Q: The target is the DNA repair protein RecO from Candidatus Shapirobacteria, possibly just one domain of it: MRAYKTEGIILKRSNYGEADRLLTIFTKNHGKLRVIAKGVRRITSRRGGNLELFNDVNVYLNCGKNLDSLSEVEVINSFSNWRKDIKSVGVAYYLCELVDKLTAEGQEHYQVFKLLVNSLSRLSERNYTELVVNFEKELITELGFGVPENLKDSQKSLKDYIEQITEKKITSPKIIREIW

The starting design is a 67-residue minibinder: QESSDAEKKVWLKIFEKLLKAFQKAIEEFEEAEEEGGDEDEEDEEDFEDEMEMYRDLMFVVYEKINQ

Backbone model:
């Protein structure tokens, strides 16, 4: 098959050349994918706004030798109800960074996908501390790590634990506390 | 009018915090490069992702200040 369609969350993006972007999309059933979106940085691009960070999208992808390429995108949820709230945006960055840094490309994580979609949808409820702590616990449980009993109710302790077991630096939590 | 001024003060304070964090992140990255550490493509991607985050957050605050 040379083309396929999948639902996914846009976790991160980077510039590629003059007019393109490299996207990391956490998909429902195809794992985390890195794909190229051509022409989306042009001022006249109609697809650029559909590929904003955190969007829940359906993407139509063409298989490539190294990278799949984006041919179409449909927005399922742009999360417009919290995009203007700085705390929600900060938390969204944190949740997506966790998923990106803790998951491998191409490894299917359907339960993590559902967790991410549900958590992003609930940012408008503004119960950030409980949402983040629950997300961290469920994420590391789904990824096969144990959650030490003495760390379960502390966002700081869970973030520190996550950095220890993954050996990854997680940058978003510091800024979230300063916005809070 | 006073409420508008008070709101702008809160947002300006948040913007200053974001700017300080942005500047600190740049300083930390530059110090790591000057020490001759083993910087690779992943470290540069992490830095670029962090910079994009700060710029996006500062832009959200900027829009609040100018609404």
């Amino acid at each position: 098959m040379r083309a396929y369609k999948t639902e996914g969350i846009i976790l991160k993006r980077s510039n590629y050349g003059e007019a393109d972007r490299l996207l990391t999309i956490f998909t429902k059933n195809h794992g985390k994918l890195r794909v190229i979106a051509k022409g989306v940085r042009r001022i006249t691009s109609r697809r650029g706004g559909n590929l904003e960070l955190f969007n829940d999208v359906n993407v139509y992808l063409n298989c490539g030798k190294n990278l799949d390429s984006l041919s179409e995108v449909e927005v399922i949820n742009s999360f417009s109800n919290w995009r203007k709230d700085i705390k929600s945006v900060g938390v969204a960055y944190y949740l997506c960074e966790l998923v990106d840094k803790l998951t491998a490309e191409g490894q299917e994580h359907y339960q993590v996908f559902k967790l991410l979609v549900n958590s992003l949808s609930r940012l408008s409820e503004r119960n950030y501390t409980e949402l983040v702590v629950n997300f961290e616990k469920e994420l590391i449980t789904e990824l096969g790590f144990g959650v030490p009993e003495n760390l379960k109710d502390s966002q700081k302790s869970l973030k520190d634990y996550i950095e220890q077991i993954t050996e990854k630096k997680i940058t978003s939590p510091k800024i979230i506390r300063e916005i809070w | 009018q006073e409420s508008s001024d008070a709101e702008k003060k809160v947002w300006l304070k948040i913007f200053e915090k974001l700017l300080k964090a942005f500047q600190k992140a740049i300083e930390e990255f530059e110090e790591a490069e000057e020490e001759g550490g083993d910087e690779d493509e992943e470290d540069e991607e992490d830095f670029e992702d962090e910079m994009e985050m700060y710029r996006d957050l500062m832009f959200v605050v900027y829009e609040k200040i100018n609404q």

How does it sit?

A: Structures and outcomes here are all predictions, with no lab measurement behind them. The binder's second helix lays Met53, Tyr54, Leu57, Val60 and Val61 against a hydrophobic, helical target surface formed by Ile86, Val89, Tyr93 and Ile175. Its first helix adds Trp11 and Leu18. Nearby, acidic binder residues pair with target lysines and arginines.

Q: Is the binder mutation E45D harmful or helpful?

A: Neither, apparently: predicted binding is about the same. Binder Glu45 forms a salt bridge with target Arg34. Aspartate keeps the charge with less reach, but the variant's pose is too uncertain to say whether the bridge survives.

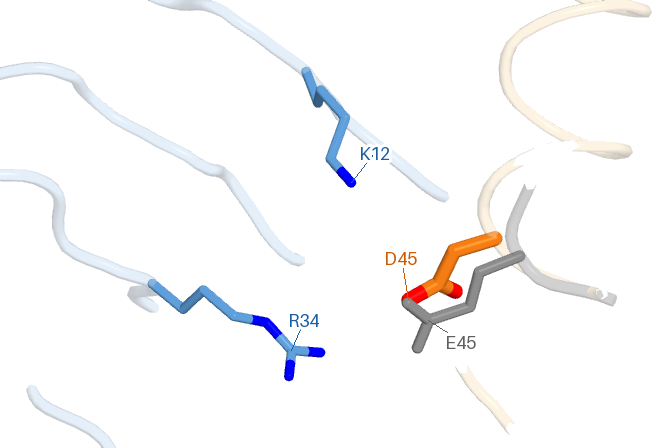
E45D near target Lys12 and Arg34, with the old side chain gray, the new one orange and target residues blue. These views use one predicted model apiece and draw its polar contacts as dashes; the discussion ignores those that don't recur across predictions.

Q: What's the verdict on E42A?

A: Neutral, with predicted binding unchanged. Alanine gives up the second helix's salt bridge to Lys168, in a target loop, so that pairing seems dispensable.

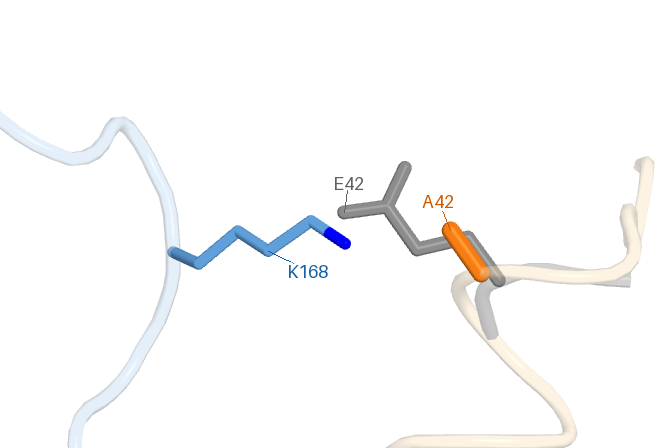
E42A beside target Lys168.

Q: Sort E52D with L57Y into one of three bins: stronger binder, weaker binder, or no change.

A: Weaker binder, as modelled. Binder Glu52 pairs with target Arg13, and Leu57 rests against target Val89 and Ile175. The variant has no reliable pose. Tyrosine may crowd the hydrophobic patch, or aspartate may fall short of the arginine.

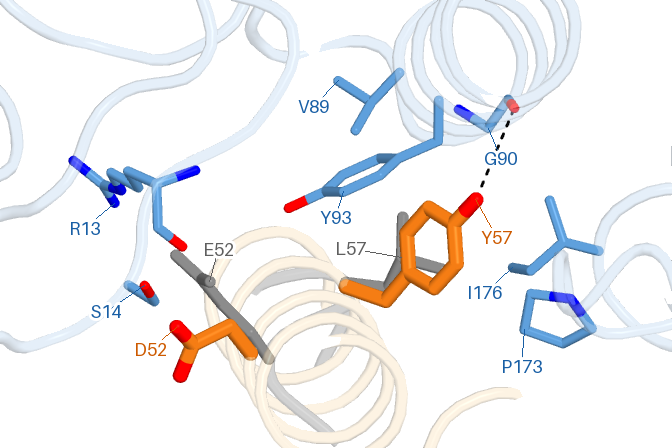
E52D and L57Y near target Arg13, Val89 and Tyr93.

Q: Would you expect V61A to destabilise the complex?

A: No, predicted stability stays about the same. Binder Val61 leans on target Ile86, which alanine only grazes, so this contact probably contributes little.

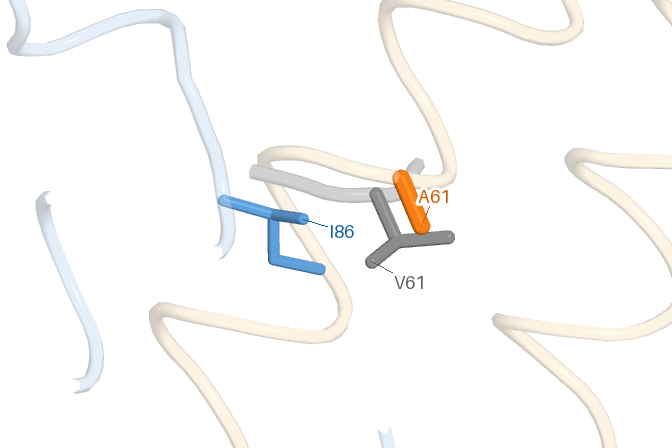
V61A beside target Ile86.

Q: Would the W11Y variant bind better or worse than the parent sequence?

A: Better, by prediction, and it becomes the parent sequence. Binder Trp11 lies against target Ile86, whereas tyrosine makes no consistent target contact. Meanwhile, binder Val60 gains packing on target Lys84. The smaller ring may let the helices settle differently, though the contacts don't fully explain the gain.

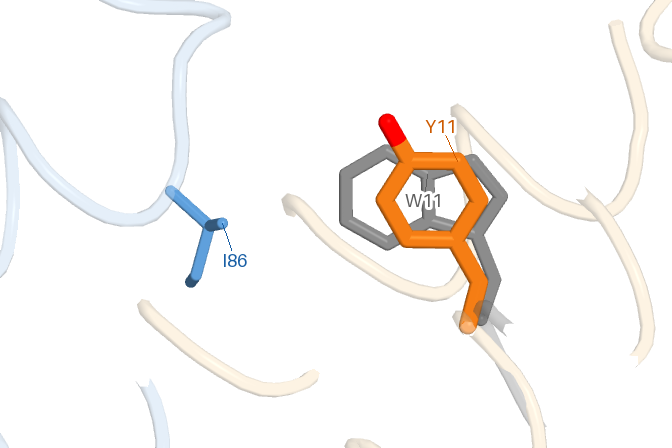
W11Y beside target Ile86.

Q: Tag D49K with E52R as better, worse or tie.

A: Worse, with far weaker predicted binding. Binder Asp49 and Glu52 pair with target Lys12 and Arg13. Reversing both charges plausibly turns attraction into repulsion, though no dependable pose emerges to confirm it.

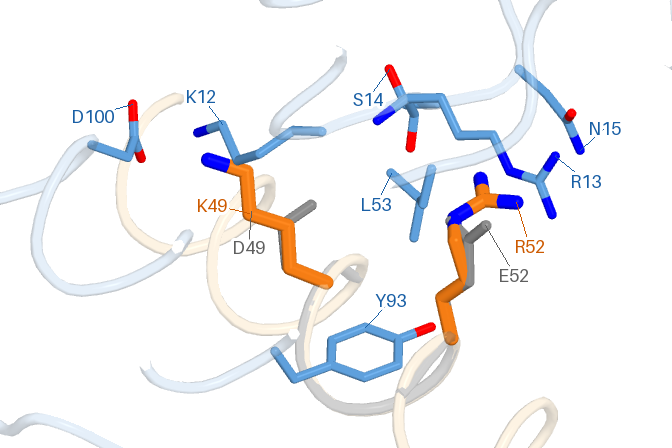
D49K and E52R laid onto the parent's pose, near target Lys12 and Arg13.

Q: Is D49G with V60I harmful or helpful?

A: Helpful, the prediction suggests, and both carry forward. Glycine drops the salt bridge to target Lys12, but binder Asp46 takes it up, despite nearing target Asp100. The larger Ile60 keeps target Ile86 and trades Lys84 for Val89, which may fill the hydrophobic patch better. Binder Ile14 gains target Ile179 as Leu57 loses it. Either mutation could be responsible.

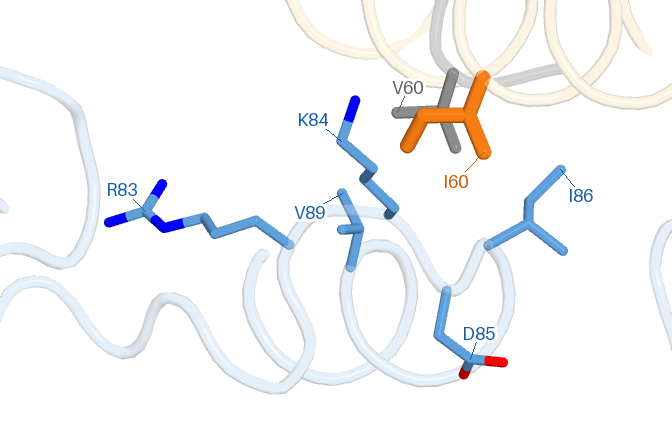
V60I among target Lys84, Ile86 and Val89.

Q: What's the verdict on K17R?

A: Neutral: modelled binding hardly moves. On the binder's first helix, lysine only brushes target Glu178 and arginine only brushes Ile179, so neither offers much here.

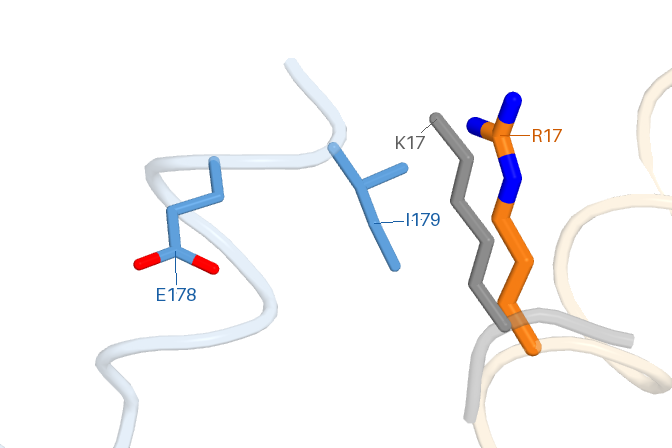
K17R near target Glu178 and Ile179.

Q: Where do E42D, L57N and I60S together belong: stronger, weaker or no change?

A: Much weaker, as predicted, with no trustworthy pose. Binder Leu57 and Ile60 both cover target Ile86 and Val89, and small polar replacements probably cover them poorly. Shortening Glu42 seems a lesser suspect, since losing its bridge to target Lys168 was tolerated earlier.

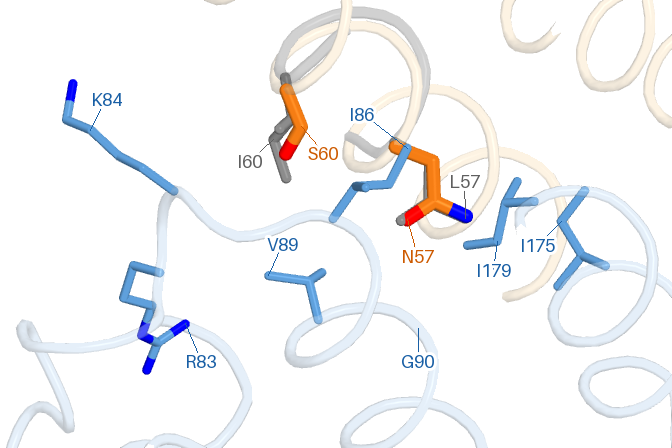
L57N and I60S laid onto the parent's pose, near target Ile86 and Val89.

Q: Would you expect L18E with L57V to destabilise the complex?

A: Yes, the prediction is severe destabilisation. Binder Leu18 sits on target Ile175 and Ile179, and Leu57 on Ile86 and Val89. The new pose is uncertain, but glutamate would bring charge onto a greasy surface, and valine would reach less far.

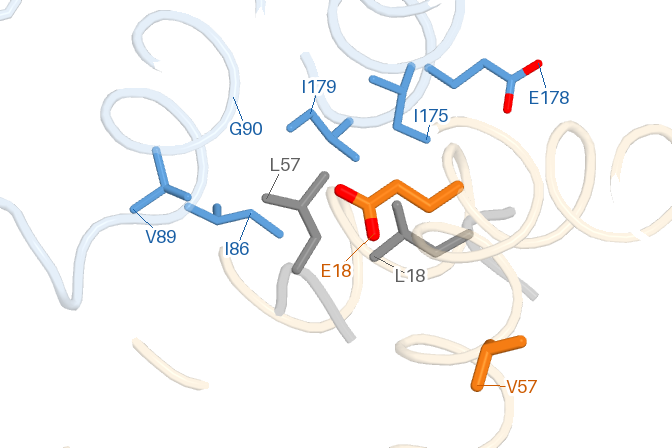
L18E and L57V laid onto the parent's pose, near target Val89, Ile175 and Ile179.

Q: Would a variant with E45D, E48W and E50D bind better or worse than the parent sequence?

A: Worse, in the model. Binder Asp45 keeps the bridge to target Arg34. Tryptophan loses Glu48's packing on target Ser14 and its hydrogen bond to the Asn15 backbone. Asp50 stays against target Thr171 and adds a hydrogen bond, but approaches the like-charged target Glu97. Either the lost contacts or that repulsion could account for the drop.

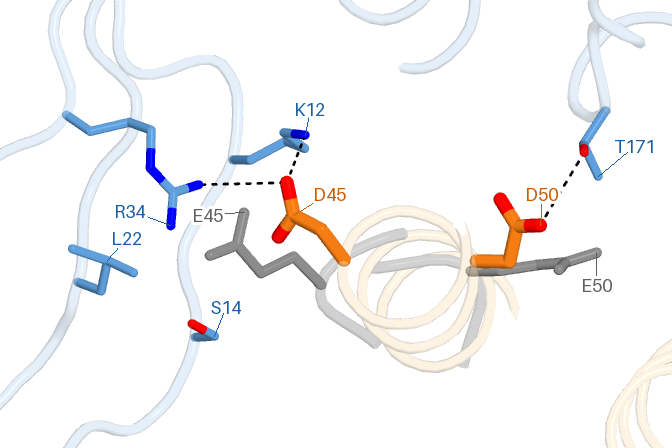
E45D and E50D near target Arg34 and Thr171.

Q: Tag L18P with E42I as better, worse or tie.

A: Worse by a wide predicted margin, and the pose is unresolved. Proline replaces the binder leucine lying on target Ile175 and Ile179 and probably disrupts the first helix. Isoleucine cannot pair with target Lys168, although that loss alone was harmless before.

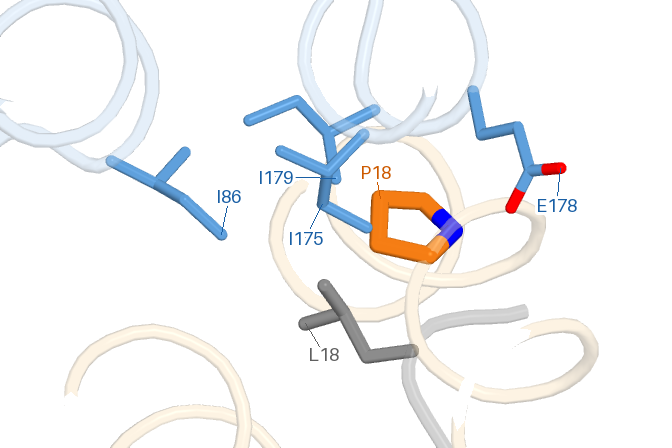
L18P laid onto the parent's pose, near target Ile175 and Ile179.

Q: Is the combination of K17R, E52S and V61A harmful or helpful?

A: Helpful, according to the prediction, and all three join the parent sequence. Binder Arg17 now packs against target Glu178, forming a salt bridge and a hydrogen bond to its backbone. Ser52 gives up target Arg13 and just grazes Tyr93, while Ala61 loosens contact with Ile86. Elsewhere, binder Leu18 gains target Glu178, Glu50 pairs with target Lys174, and Met53 reaches target Ile176. K17R and V61A were each neutral alone, so E52S may allow a shift in seating, but it is never tested alone.

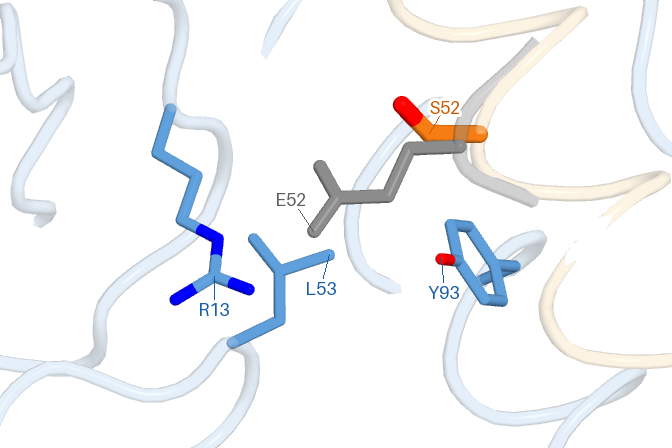
E52S near target Arg13 and Tyr93.

Q: What's the verdict on D46N with D56A?

A: Unfavourable, with weaker predicted binding. Binder Asp46 now only skirts target Lys12, and asparagine adds a hydrogen bond there. Alanine, however, loses Asp56's hydrogen bond and packing with target Tyr93, which seems the likelier cost. The newly gained contacts of binder Leu18, Glu50 and Met53 also disappear.

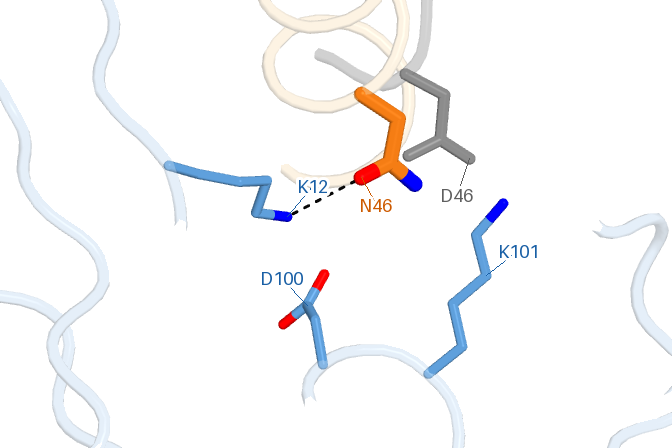
D46N near target Lys12, Asp100 and Lys101.

Q: Sort I14S with E48Y and L57I: stronger binder, weaker binder, or no change?

A: A far weaker binder, as computed. Ser14 in the binder largely loses isoleucine's packing on target Ile179. Tyr48, like tryptophan before it, loses the contacts with target Ser14 and Asn15. Binder Ile57 keeps target Ile86 and Val89 but swaps Ile179 for Ile175. Poorer coverage of Ile179 may matter, though the effects can't be separated.

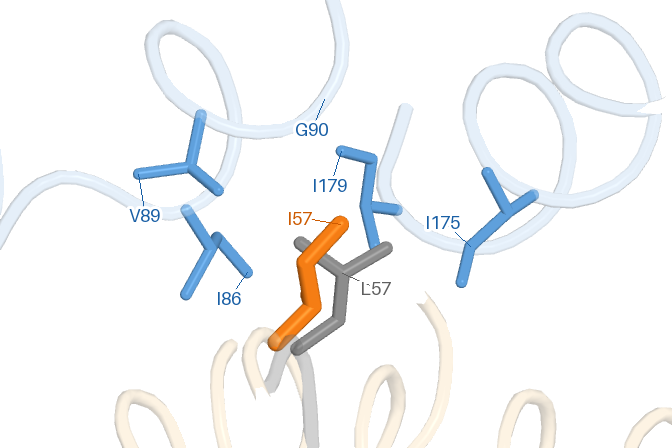
L57I among target Ile86, Val89, Ile175 and Ile179.

Q: Would you expect M53W, I60Y and K64Q together to destabilise the complex?

A: Yes, the modelled complex is greatly destabilised and lacks a convincing pose. Binder Met53 nestles among target Tyr93, Ser172, Ile175 and Ile176, while Ile60 covers Ile86 and Val89. Bulky rings may not fit either site. Binder Lys64 hardly reaches target Lys84, so its replacement probably matters less.

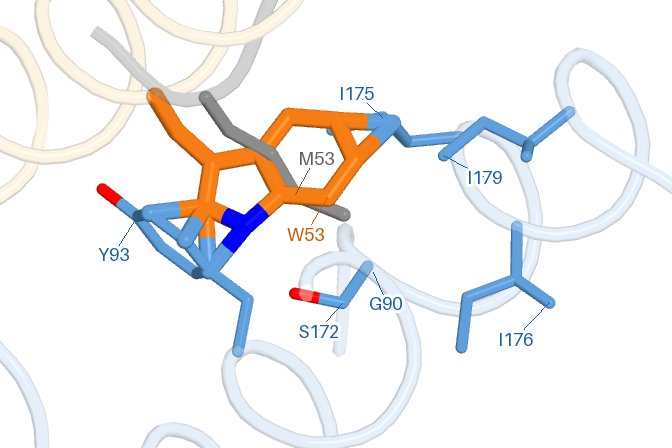
M53W laid out near target Tyr93, Ser172, Ile175 and Ile176.

Q: Would the L18S variant bind better or worse than the parent sequence?

A: Far worse, by prediction. Binder Leu18 packs against target Glu178 and Ile179, whereas serine only brushes Ile175. Binder Met53 also loses target Ile175 and Ile176, and Glu50 loses target Lys174. This lone mutation suggests the leucine steadies the surrounding interface, consistent with the glutamate and proline variants.

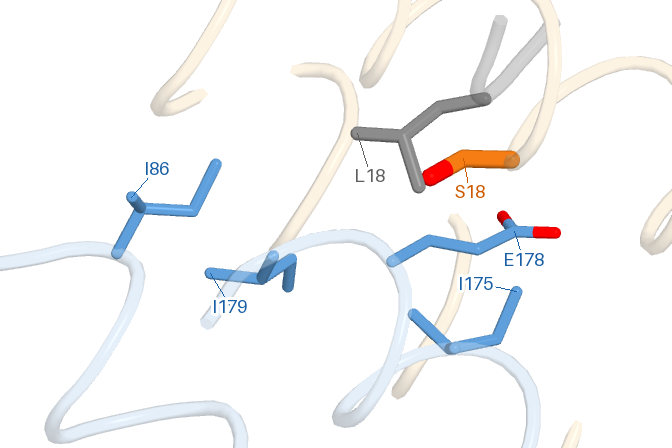
L18S near target Ile175, Glu178 and Ile179.

Q: Which design comes out best overall?

A: The one carrying W11Y, K17R, D49G, E52S, V60I and V61A, with a confidently modelled interface and far better predicted binding than the start: QESSDAEKKVYLKIFERLLKAFQKAIEEFEEAEEEGGDEDEEDEEDFEGEMSMYRDLMFIAYEKINQ

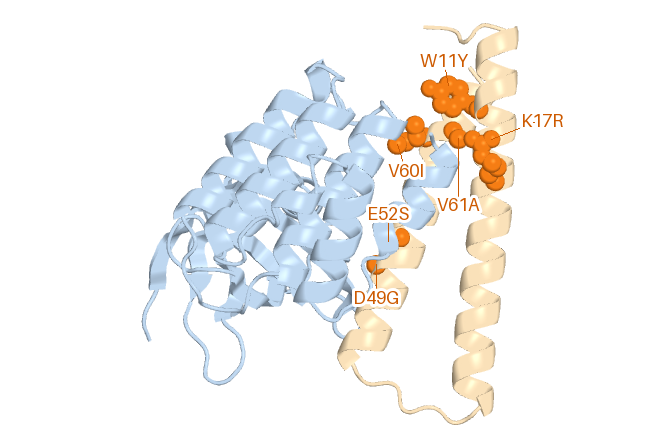
The final complex, with the target pale blue, the binder pale orange and side chains that differ from the start as orange spheres.

Q: What does this target want from a binder?

A: The predictions favour aliphatic side chains over the target's Ile86, Val89, Ile175, Ile176 and Ile179. Binder Leu18 has the clearest support. Ile14, Met53, Leu57 and Ile60 also appear to carry the interface, though that evidence comes from combined mutations. Tyr54 adds packing, and position 11 does better with tyrosine than tryptophan.

Around this core, the favoured design has polar partners: binder Asp56 for target Tyr93, Glu48 for the target's Asn15 backbone, Arg17 for target Glu178, and Glu50 for target Lys174. Binder positions 42 and 61 tolerate alanine, and the salt bridges from 49 and 52 can be given up in the right context.

The predictions argue against polar residues or proline in the hydrophobic core, aromatic rings at binder positions 48, 53, 57 or 60, and positive charges facing target Lys12 and Arg13.